# Nanobody variants against a DnaA C-terminal domain-containing protein

The target is the chromosomal replication initiator DnaA C-terminal domain-containing protein from Flavilitoribacter nigricans.

Target sequence: MKSKSISKWIFSAGGFKPCAAGTFQKNRSMKDKQVIEELRGIEKQIADLRFRLSDNKQRYLGRLAEIICEVFNITEEQLTGPERNPEYTDARFAFSFFARKHFTWKEIGEALGDRDHSTAKYQHTRYLELHGTDLVFTQKADQVQAKITEYEYE

Starting nanobody, numbered sequentially along the chain: QVQLQESGGGLVQAGGSLRLSCAASGRTLSINIMAWFRQTPGKEREFVAAIERLEGYTLYADSVKGRLTISRGNAKNTVSLQMNVLKPDDTAVYYCAAKKSALSEDYDYWGQGTQVTVSS

Predicted complex (target, then binder):
Amino acid sequence: MKSKSISKWIFSAGGFKPCAAGTFQKNRSMKDKQVIEELRGIEKQIADLRFRLSDNKQRYLGRLAEIICEVFNITEEQLTGPERNPEYTDARFAFSFFARKHFTWKEIGEALGDRDHSTAKYQHTRYLELHGTDLVFTQKADQVQAKITEYEYE
Amino acid sequence: QVQLQESGGGLVQAGGSLRLSCAASGRTLSINIMAWFRQTPGKEREFVAAIERLEGYTLYADSVKGRLTISRGNAKNTVSLQMNVLKPDDTAVYYCAAKKSALSEDYDYWGQGTQVTVSS
Repeated sequence: MKSKSISKWIFSAGGFKPCAAGTFQKNRSMKDKQVIEELRGIEKQIADLRFRLSDNKQRYLGRLAEIICEVFNITEEQLTGPERNPEYTDARFAFSFFARKHFTWKEIGEALGDRDHSTAKYQHTRYLELHGTDLVFTQKADQVQAKITEYEYE
Repeated sequence: QVQLQESGGGLVQAGGSLRLSCAASGRTLSINIMAWFRQTPGKEREFVAAIERLEGYTLYADSVKGRLTISRGNAKNTVSLQMNVLKPDDTAVYYCAAKKSALSEDYDYWGQGTQVTVSS
């Protein structure tokens, strides 16, 4: 997001003429304390919007992990853990593939127990190699796809 | 489905520091926000600080801004609350909380709490 440019009229002080504004100037609408509290209110609104902005991605991540664990019959601890049992690695392949829709390789690796981005990319490639060639993996992958589709149309 | 465990509480003199930690276990990939609350006897729980998972955005209560810092911990699924320049008014039970959606007003999971006592 680009920052807003500085107003050009800030430097047009050549038109600055003191006048009797003190007698006709608007009463101060706020005390310094009121201005500080308004700024804090705005800061809280901004923080709330930032938290909400990522909410759809986070809910997708959580739902995807839940679906993967259900379909592959593993726990999330097993999904994100270091063990390389075929059922766990197959689940990670599927997780990396379906998470790629909304997440970078780095984000996927971090979600899978702080794996790096190259691991996430490798796992996505493994999904592509297995889907359509390994019968059991394909059946499970298709179940994940169906459940993701249901979630997205709720 | 998610369990939260606080640690790091204790007794400290005014002006001192403590670091609280909260470890989450279970279905942690569904957690969007982790937060700290505190409660003194006879009062309702008070928000202290929150951190969002993906971008790490933080929010603080006005009463603690500049003195307390929420951050991700070194361990996976852990958040910390660094507490500096502690005052007797900071004496409370500190609770870790987590929620699945930023759009929900309620936190879904709560820890047991850890006592922080600041002596004058």

Every structure and outcome here comes from computation, and none has been measured in an experiment.

## p.Tyr57Arg

Does p.Tyr57Arg leave the binder's affinity intact? Yes, predicted affinity is about the same. In CDR2, Tyr57 rests against target Arg50 and Phe51, while arginine keeps only Phe51. The pose shifts, and binder Ile33 and Glu52 leave Phe51, but Glu55 escapes the like charge of target Glu107. These changes may cancel out, and tyrosine stays.

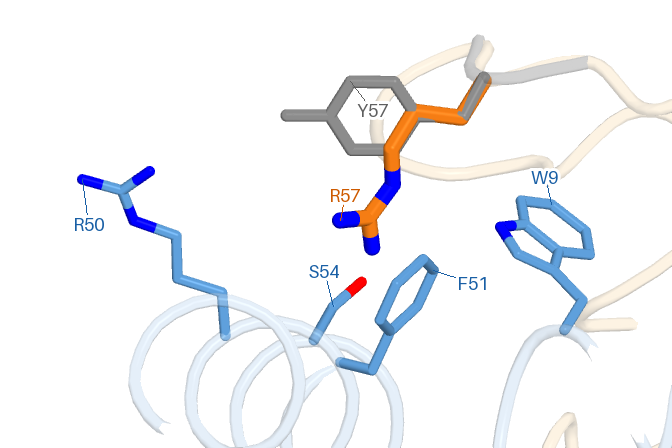
Binder p.Tyr57Arg, old binder laid onto the new pose, with the old side chain gray, the new one orange and target Trp9, Arg50, Phe51 and Ser54 blue. In every panel, a dashed line is a polar contact in that particular model; the text goes by what most predictions agree on, which may be fewer bonds.

## p.Ser101Asn

How does p.Ser101Asn look for binding? Poor; predicted binding deteriorates. Ser101 in CDR3 hydrogen-bonds to target Asp55, whereas asparagine only grazes Asp55 and Arg59. The larger polar group seems to give up that bond without supplying useful packing, so serine remains.

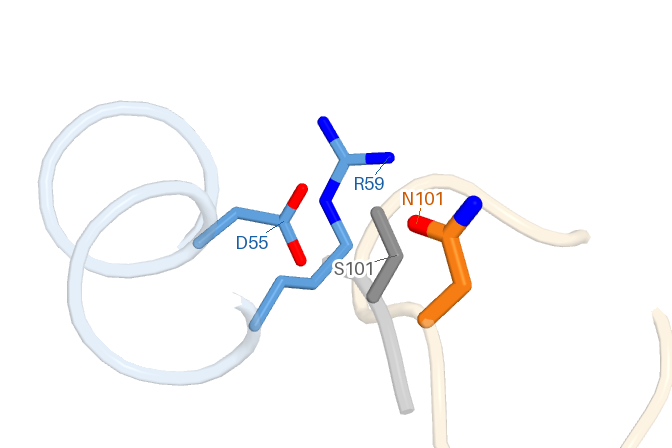
Binder p.Ser101Asn beside target Asp55 and Arg59.

## p.Leu29Phe

Would you keep the p.Leu29Phe variant or drop it? Drop it; predicted binding suffers badly. Leu29 in CDR1 nestles among target Ala65, Glu76, Phe95 and Ala111, with a backbone hydrogen bond to Glu76. With phenylalanine, the binder cannot be placed reliably. A rigid ring is probably too bulky for this pocket.

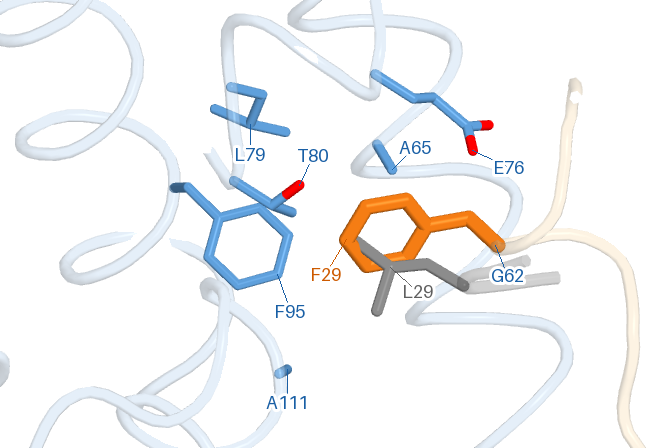
Binder p.Leu29Phe among target residues including Ala65, Glu76, Phe95 and Ala111.

## p.Ile31Val

Could p.Ile31Val boost affinity for the target? No, predicted binding stays about level. Both side chains at this CDR1 position merely brush target Gln58, so trimming a carbon presumably costs little, although the pose moves. The parent sequence keeps isoleucine.

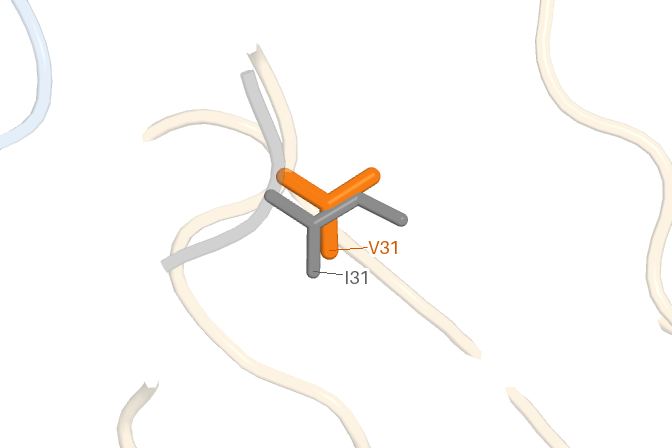
Binder p.Ile31Val, with no target residue near enough to draw.

## p.Ala50Phe/p.Glu55Arg

Does binding survive p.Ala50Phe/p.Glu55Arg intact? Yes, and it is predicted to improve. Both swaps lie in CDR2. Ala50 touches target Phe51, while the larger Phe50 reaches the hydrophobic Ile6 and Ile10. Binder Glu55 sits near the like-charged target Glu107, while Arg55 lies along target Arg50 and Ser54.

As the pose shifts, binder Arg27 gains a salt bridge to target Glu66, and Leu29 a backbone hydrogen bond to Gln58. Binder Ile33 leaves Phe51, and Tyr57 leaves Arg50. This variant cannot divide the credit between its swaps, and both enter the parent sequence.

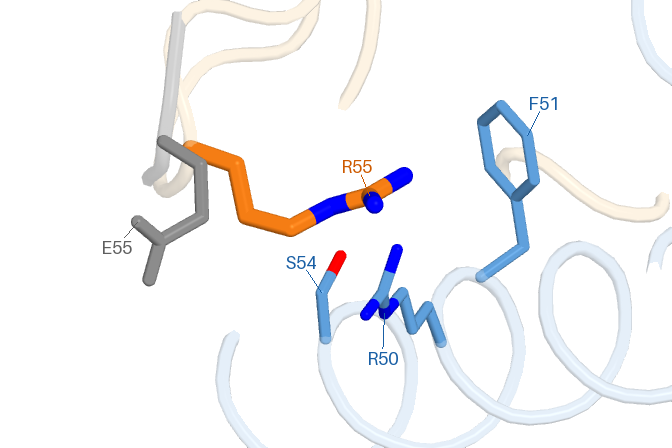
Binder p.Glu55Arg near target Arg50, Phe51 and Ser54, with the old binder laid onto the new pose.

## p.Arg55Glu

Does p.Arg55Glu leave affinity intact? No, predicted affinity drops. Glutamate trades arginine's packing on target Arg50 and Ser54 for a salt bridge to Lys2. In the shifted pose, binder Ala102 gains packing on Asp55, but Arg27 loses Glu66 and Lys76 loses Gly113. Since Phe50 is unchanged, this reversal shows that Arg55 contributes in its own right, and it stays.

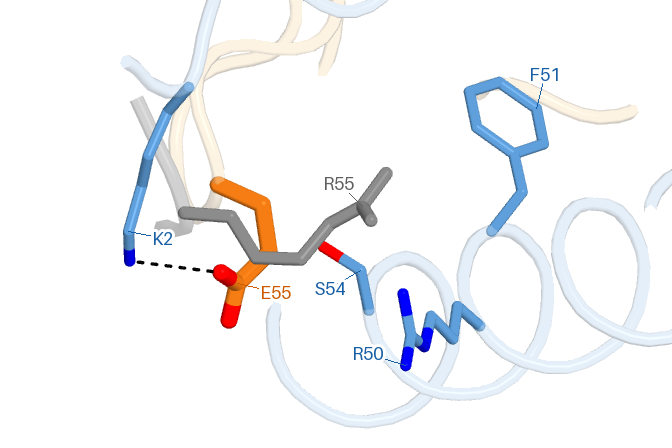
Binder p.Arg55Glu with target Lys2, Arg50, Phe51 and Ser54.

## p.Asn32Gly

How does p.Asn32Gly look for binding? Promising: predicted binding improves. Asn32 in CDR1 hydrogen-bonds to target Asp55 and presses against Gln58, while glycine hardly reaches Gln58. Lost contacts do not explain a gain. The pose shifts, so extra room or backbone freedom may let the loops settle better. Gly32 joins the parent sequence.

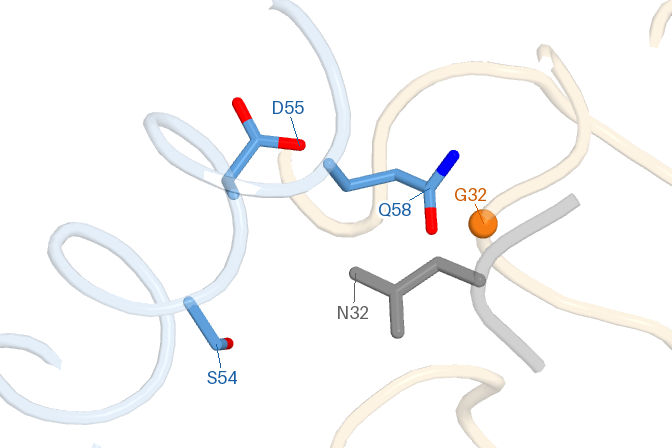
Binder p.Asn32Gly near target Ser54, Asp55 and Gln58.

## p.Glu52Met

Would you keep the p.Glu52Met variant or drop it? Drop it; predicted binding falls sharply, and no dependable pose emerges. Glu52 in CDR2 both leans on target Phe51 and hydrogen-bonds to Ser54. Methionine could supply the packing but is a poor hydrogen-bond partner, which suggests that the polar tip matters.

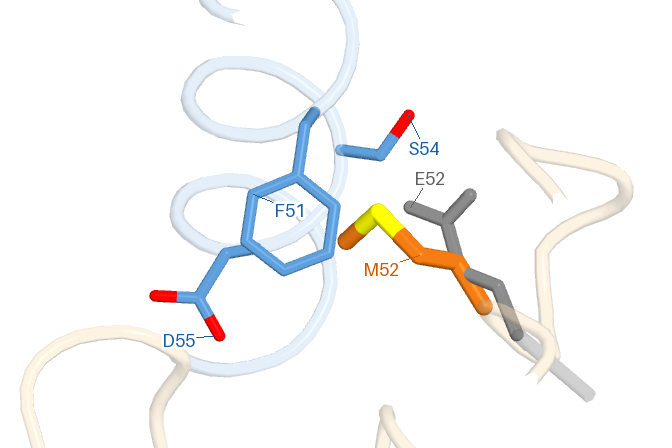
Binder p.Glu52Met near target Phe51, Ser54 and Asp55.

## p.Ser101Ile

Could p.Ser101Ile boost affinity for the target? Yes, it is predicted to strengthen binding. Isoleucine gives up serine's hydrogen bond to target Asp55 but packs against Asp55, Gln58 and Arg59. Even polar residues have carbon stems, and a branched hydrophobic group may cover them in a way asparagine does not.

The pose adjusts, and binder Leu103 exchanges packing on Asp55 for a backbone hydrogen bond to it. Binder Glu52 also approaches that like charge, apparently at a tolerable cost. Ile101 is carried forward.

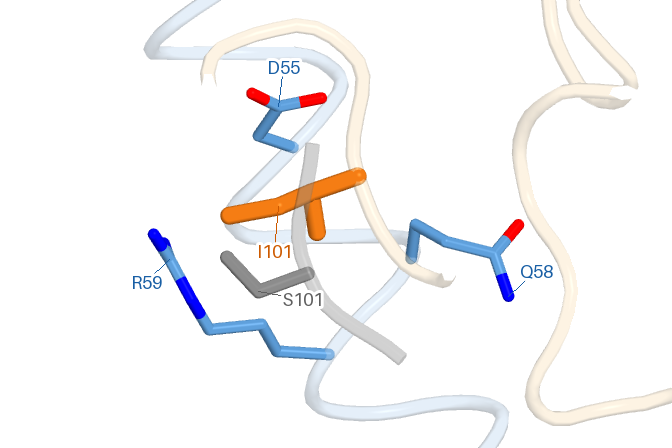
Binder p.Ser101Ile beside target Asp55, Gln58 and Arg59.

## p.Arg55Gly

Does binding survive p.Arg55Gly intact? No, it weakens in the prediction. Arginine's contacts with target Arg50 and Ser54 vanish, and glycine makes no lasting replacement, though binder Arg72 gains a salt bridge to target Glu110. Since both glycine and glutamate fall short, arginine probably offers useful packing beyond simply removing a negative charge. It stays.

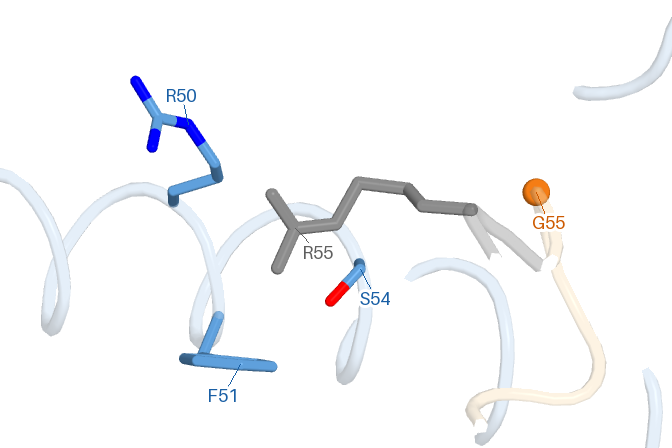
Binder p.Arg55Gly near target Arg50, Phe51 and Ser54.

## p.Asp106Glu

Does p.Asp106Glu leave affinity intact? Yes, computed affinity is essentially unchanged. In the parent sequence, Asp106 in CDR3 forms a salt bridge with target Lys2, while the longer glutamate finds no stable partner. That bridge, at the target's presumably mobile N-terminus, may be worth little. Aspartate is retained.

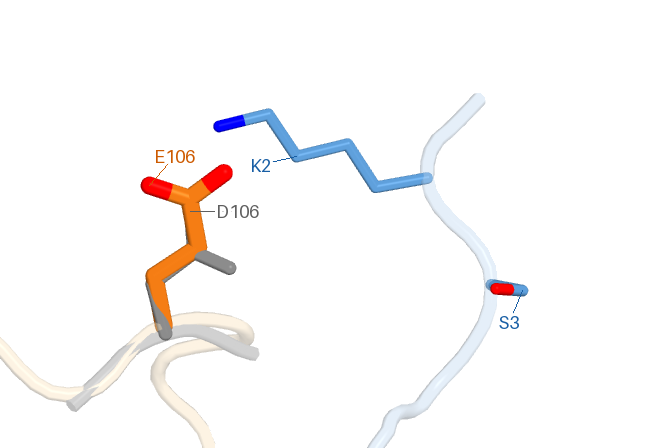
Binder p.Asp106Glu near target Lys2 and Ser3.

## p.Ile101Ser/p.Glu105Arg

How does p.Ile101Ser/p.Glu105Arg look for binding? Very poor; predicted binding deteriorates greatly. Ser101 recovers its hydrogen bond to target Asp55 but surrenders isoleucine's broad packing, and binder Leu103 loses its backbone bond to Asp55. Further along CDR3, Glu105 makes backbone hydrogen bonds with target Ser5, whereas arginine holds no persistent contact.

Serine's earlier showing suggests it accounts for part of the loss, but Arg105 is never tested alone. Neither swap is kept.

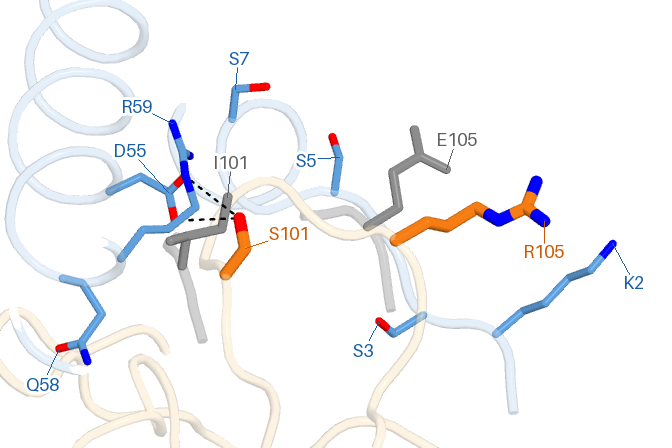
Binder p.Ile101Ser/p.Glu105Arg with target residues including Ser5, Asp55, Gln58 and Arg59.

## p.Phe50Leu/p.Leu59Tyr

Would you keep the p.Phe50Leu/p.Leu59Tyr variant or drop it? Drop it; modelled binding suffers. In the current pose, Phe50 spans target Ile6 and Phe51, and leucine holds neither. At CDR2 position 59, both leucine and tyrosine touch target Ile10. Binder Arg55 also slips off Arg50. Losing the ring at position 50 is a plausible cause, but the tyrosine could contribute too.

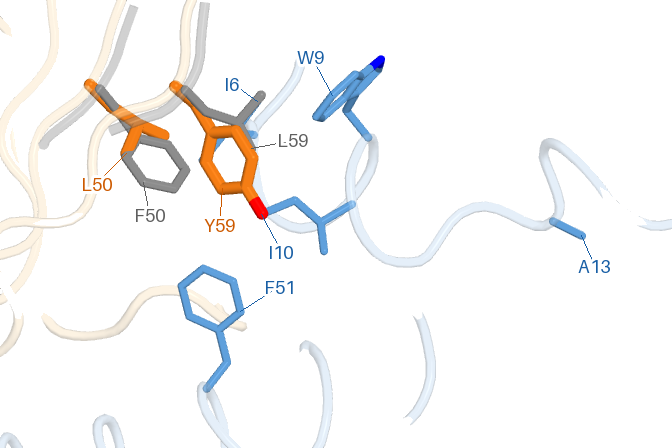
Binder p.Phe50Leu/p.Leu59Tyr with target Ile6, Trp9, Ile10, Ala13 and Phe51.

## p.Arg27Glu

Could p.Arg27Glu boost affinity for the target? No, it is predicted to reduce binding steeply. Arg27 in CDR1 pairs with target Glu66, while glutamate only skims Glu76. An acid probably suits these acidic neighbors poorly. Binder Phe50 also loses target Phe51, and new backbone hydrogen bonds from binder Gly26 to Glu77 and Ile31 to Gln58 do not compensate. Arginine stays.

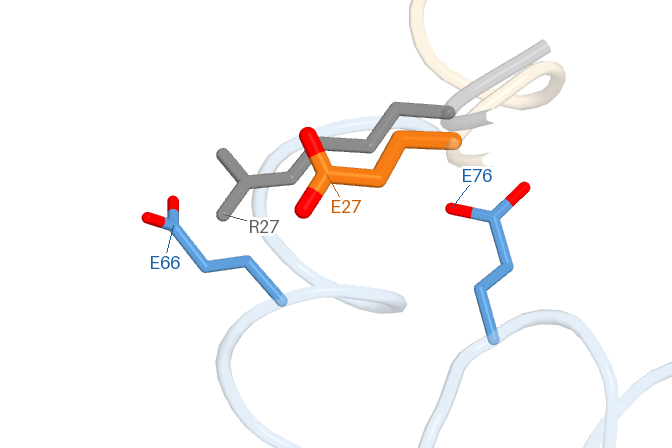
Binder p.Arg27Glu near target Glu66 and Glu76.

## p.Phe50Ala/p.Ala102Ser

Does binding survive p.Phe50Ala/p.Ala102Ser intact? No, predicted binding weakens severely, leaving no trustworthy pose. The first swap removes the ring that meets target Ile6 and Phe51. The second adds a hydroxyl in CDR3, where Ala102 sits against Phe51 and bonds to Asp55 through its backbone. Either could disturb the hydrophobic cluster around Phe51, and their effects cannot be separated. The parent sequence stands.

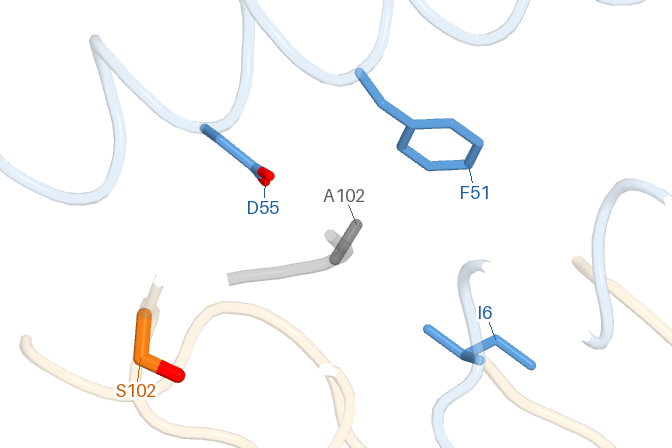
Binder p.Ala102Ser near target Ile6, Phe51 and Asp55, with the variant laid onto the earlier design's pose.

## p.Gly32Asn

Does p.Gly32Asn leave affinity intact? No, predicted affinity drops a long way. Where glycine scarcely meets target Gln58, asparagine packs against it and hydrogen-bonds to Ser54 and Asp55. However, binder Arg55 loses Ser54 and Ile101 loses Arg59, while Glu52 moves away from Asp55. Asparagine may crowd out more valuable packing, consistent with the earlier gain from removing it. Glycine remains.

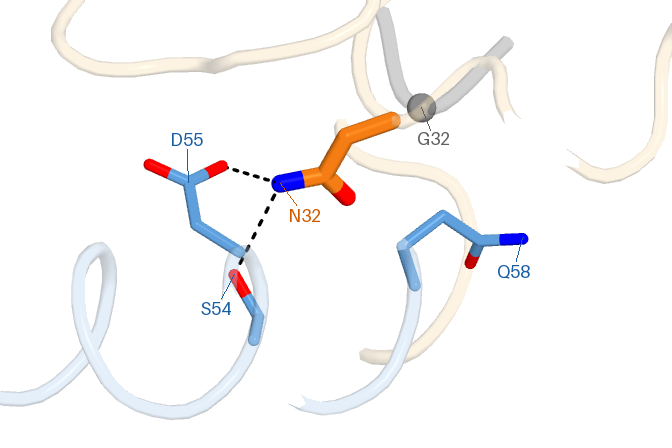
Binder p.Gly32Asn near target Ser54, Asp55 and Gln58.

## What this target wants from a binder

The best design carries p.Asn32Gly/p.Ala50Phe/p.Glu55Arg/p.Ser101Ile. It has a confidently modelled interface and is predicted to bind far better than the starting nanobody.

Final sequence: QVQLQESGGGLVQAGGSLRLSCAASGRTLSIGIMAWFRQTPGKEREFVAFIERLRGYTLYADSVKGRLTISRGNAKNTVSLQMNVLKPDDTAVYYCAAKKIALSEDYDYWGQGTQVTVSS

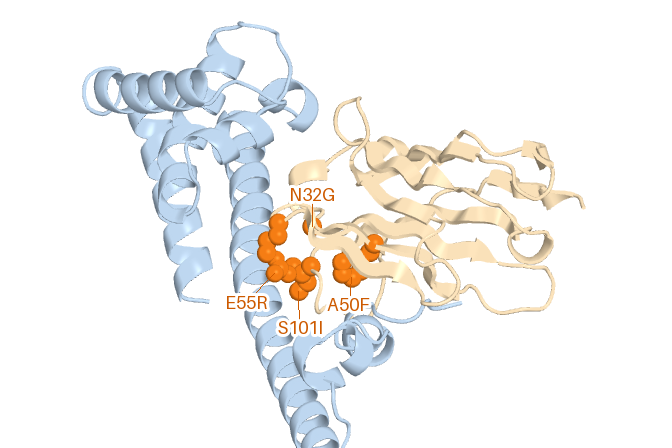
The whole final complex, with the target pale blue, the binder pale orange and side chains that differ from the start as orange spheres.

The predictions favor a binder that covers the target's helical face from Arg50 to Arg59. Around target Phe51, they support binder Glu52, with its hydrogen bond to Ser54, and the long Arg55 side chain against Arg50 and Ser54. Aromatic Phe50 and small Ala102 also appear suitable, though the evidence comes only from paired swaps. Beside target Asp55 and Gln58, they favor hydrophobic Ile101 and the room left by Gly32.

In CDR1, the predictions favor a positive Arg27 facing target Glu66, and Leu29 in the pocket by Ala65 and Ala111. Binder positions 31, 57 and 106 tolerate the swaps tried.

They argue against a ring at binder position 29, glutamate at 27 or 55, glycine at 55, methionine at 52, and asparagine at 32 or 101. On this surface, an extra hydrogen bond or salt bridge does not by itself improve predicted binding, so each should be weighed against the packing it displaces.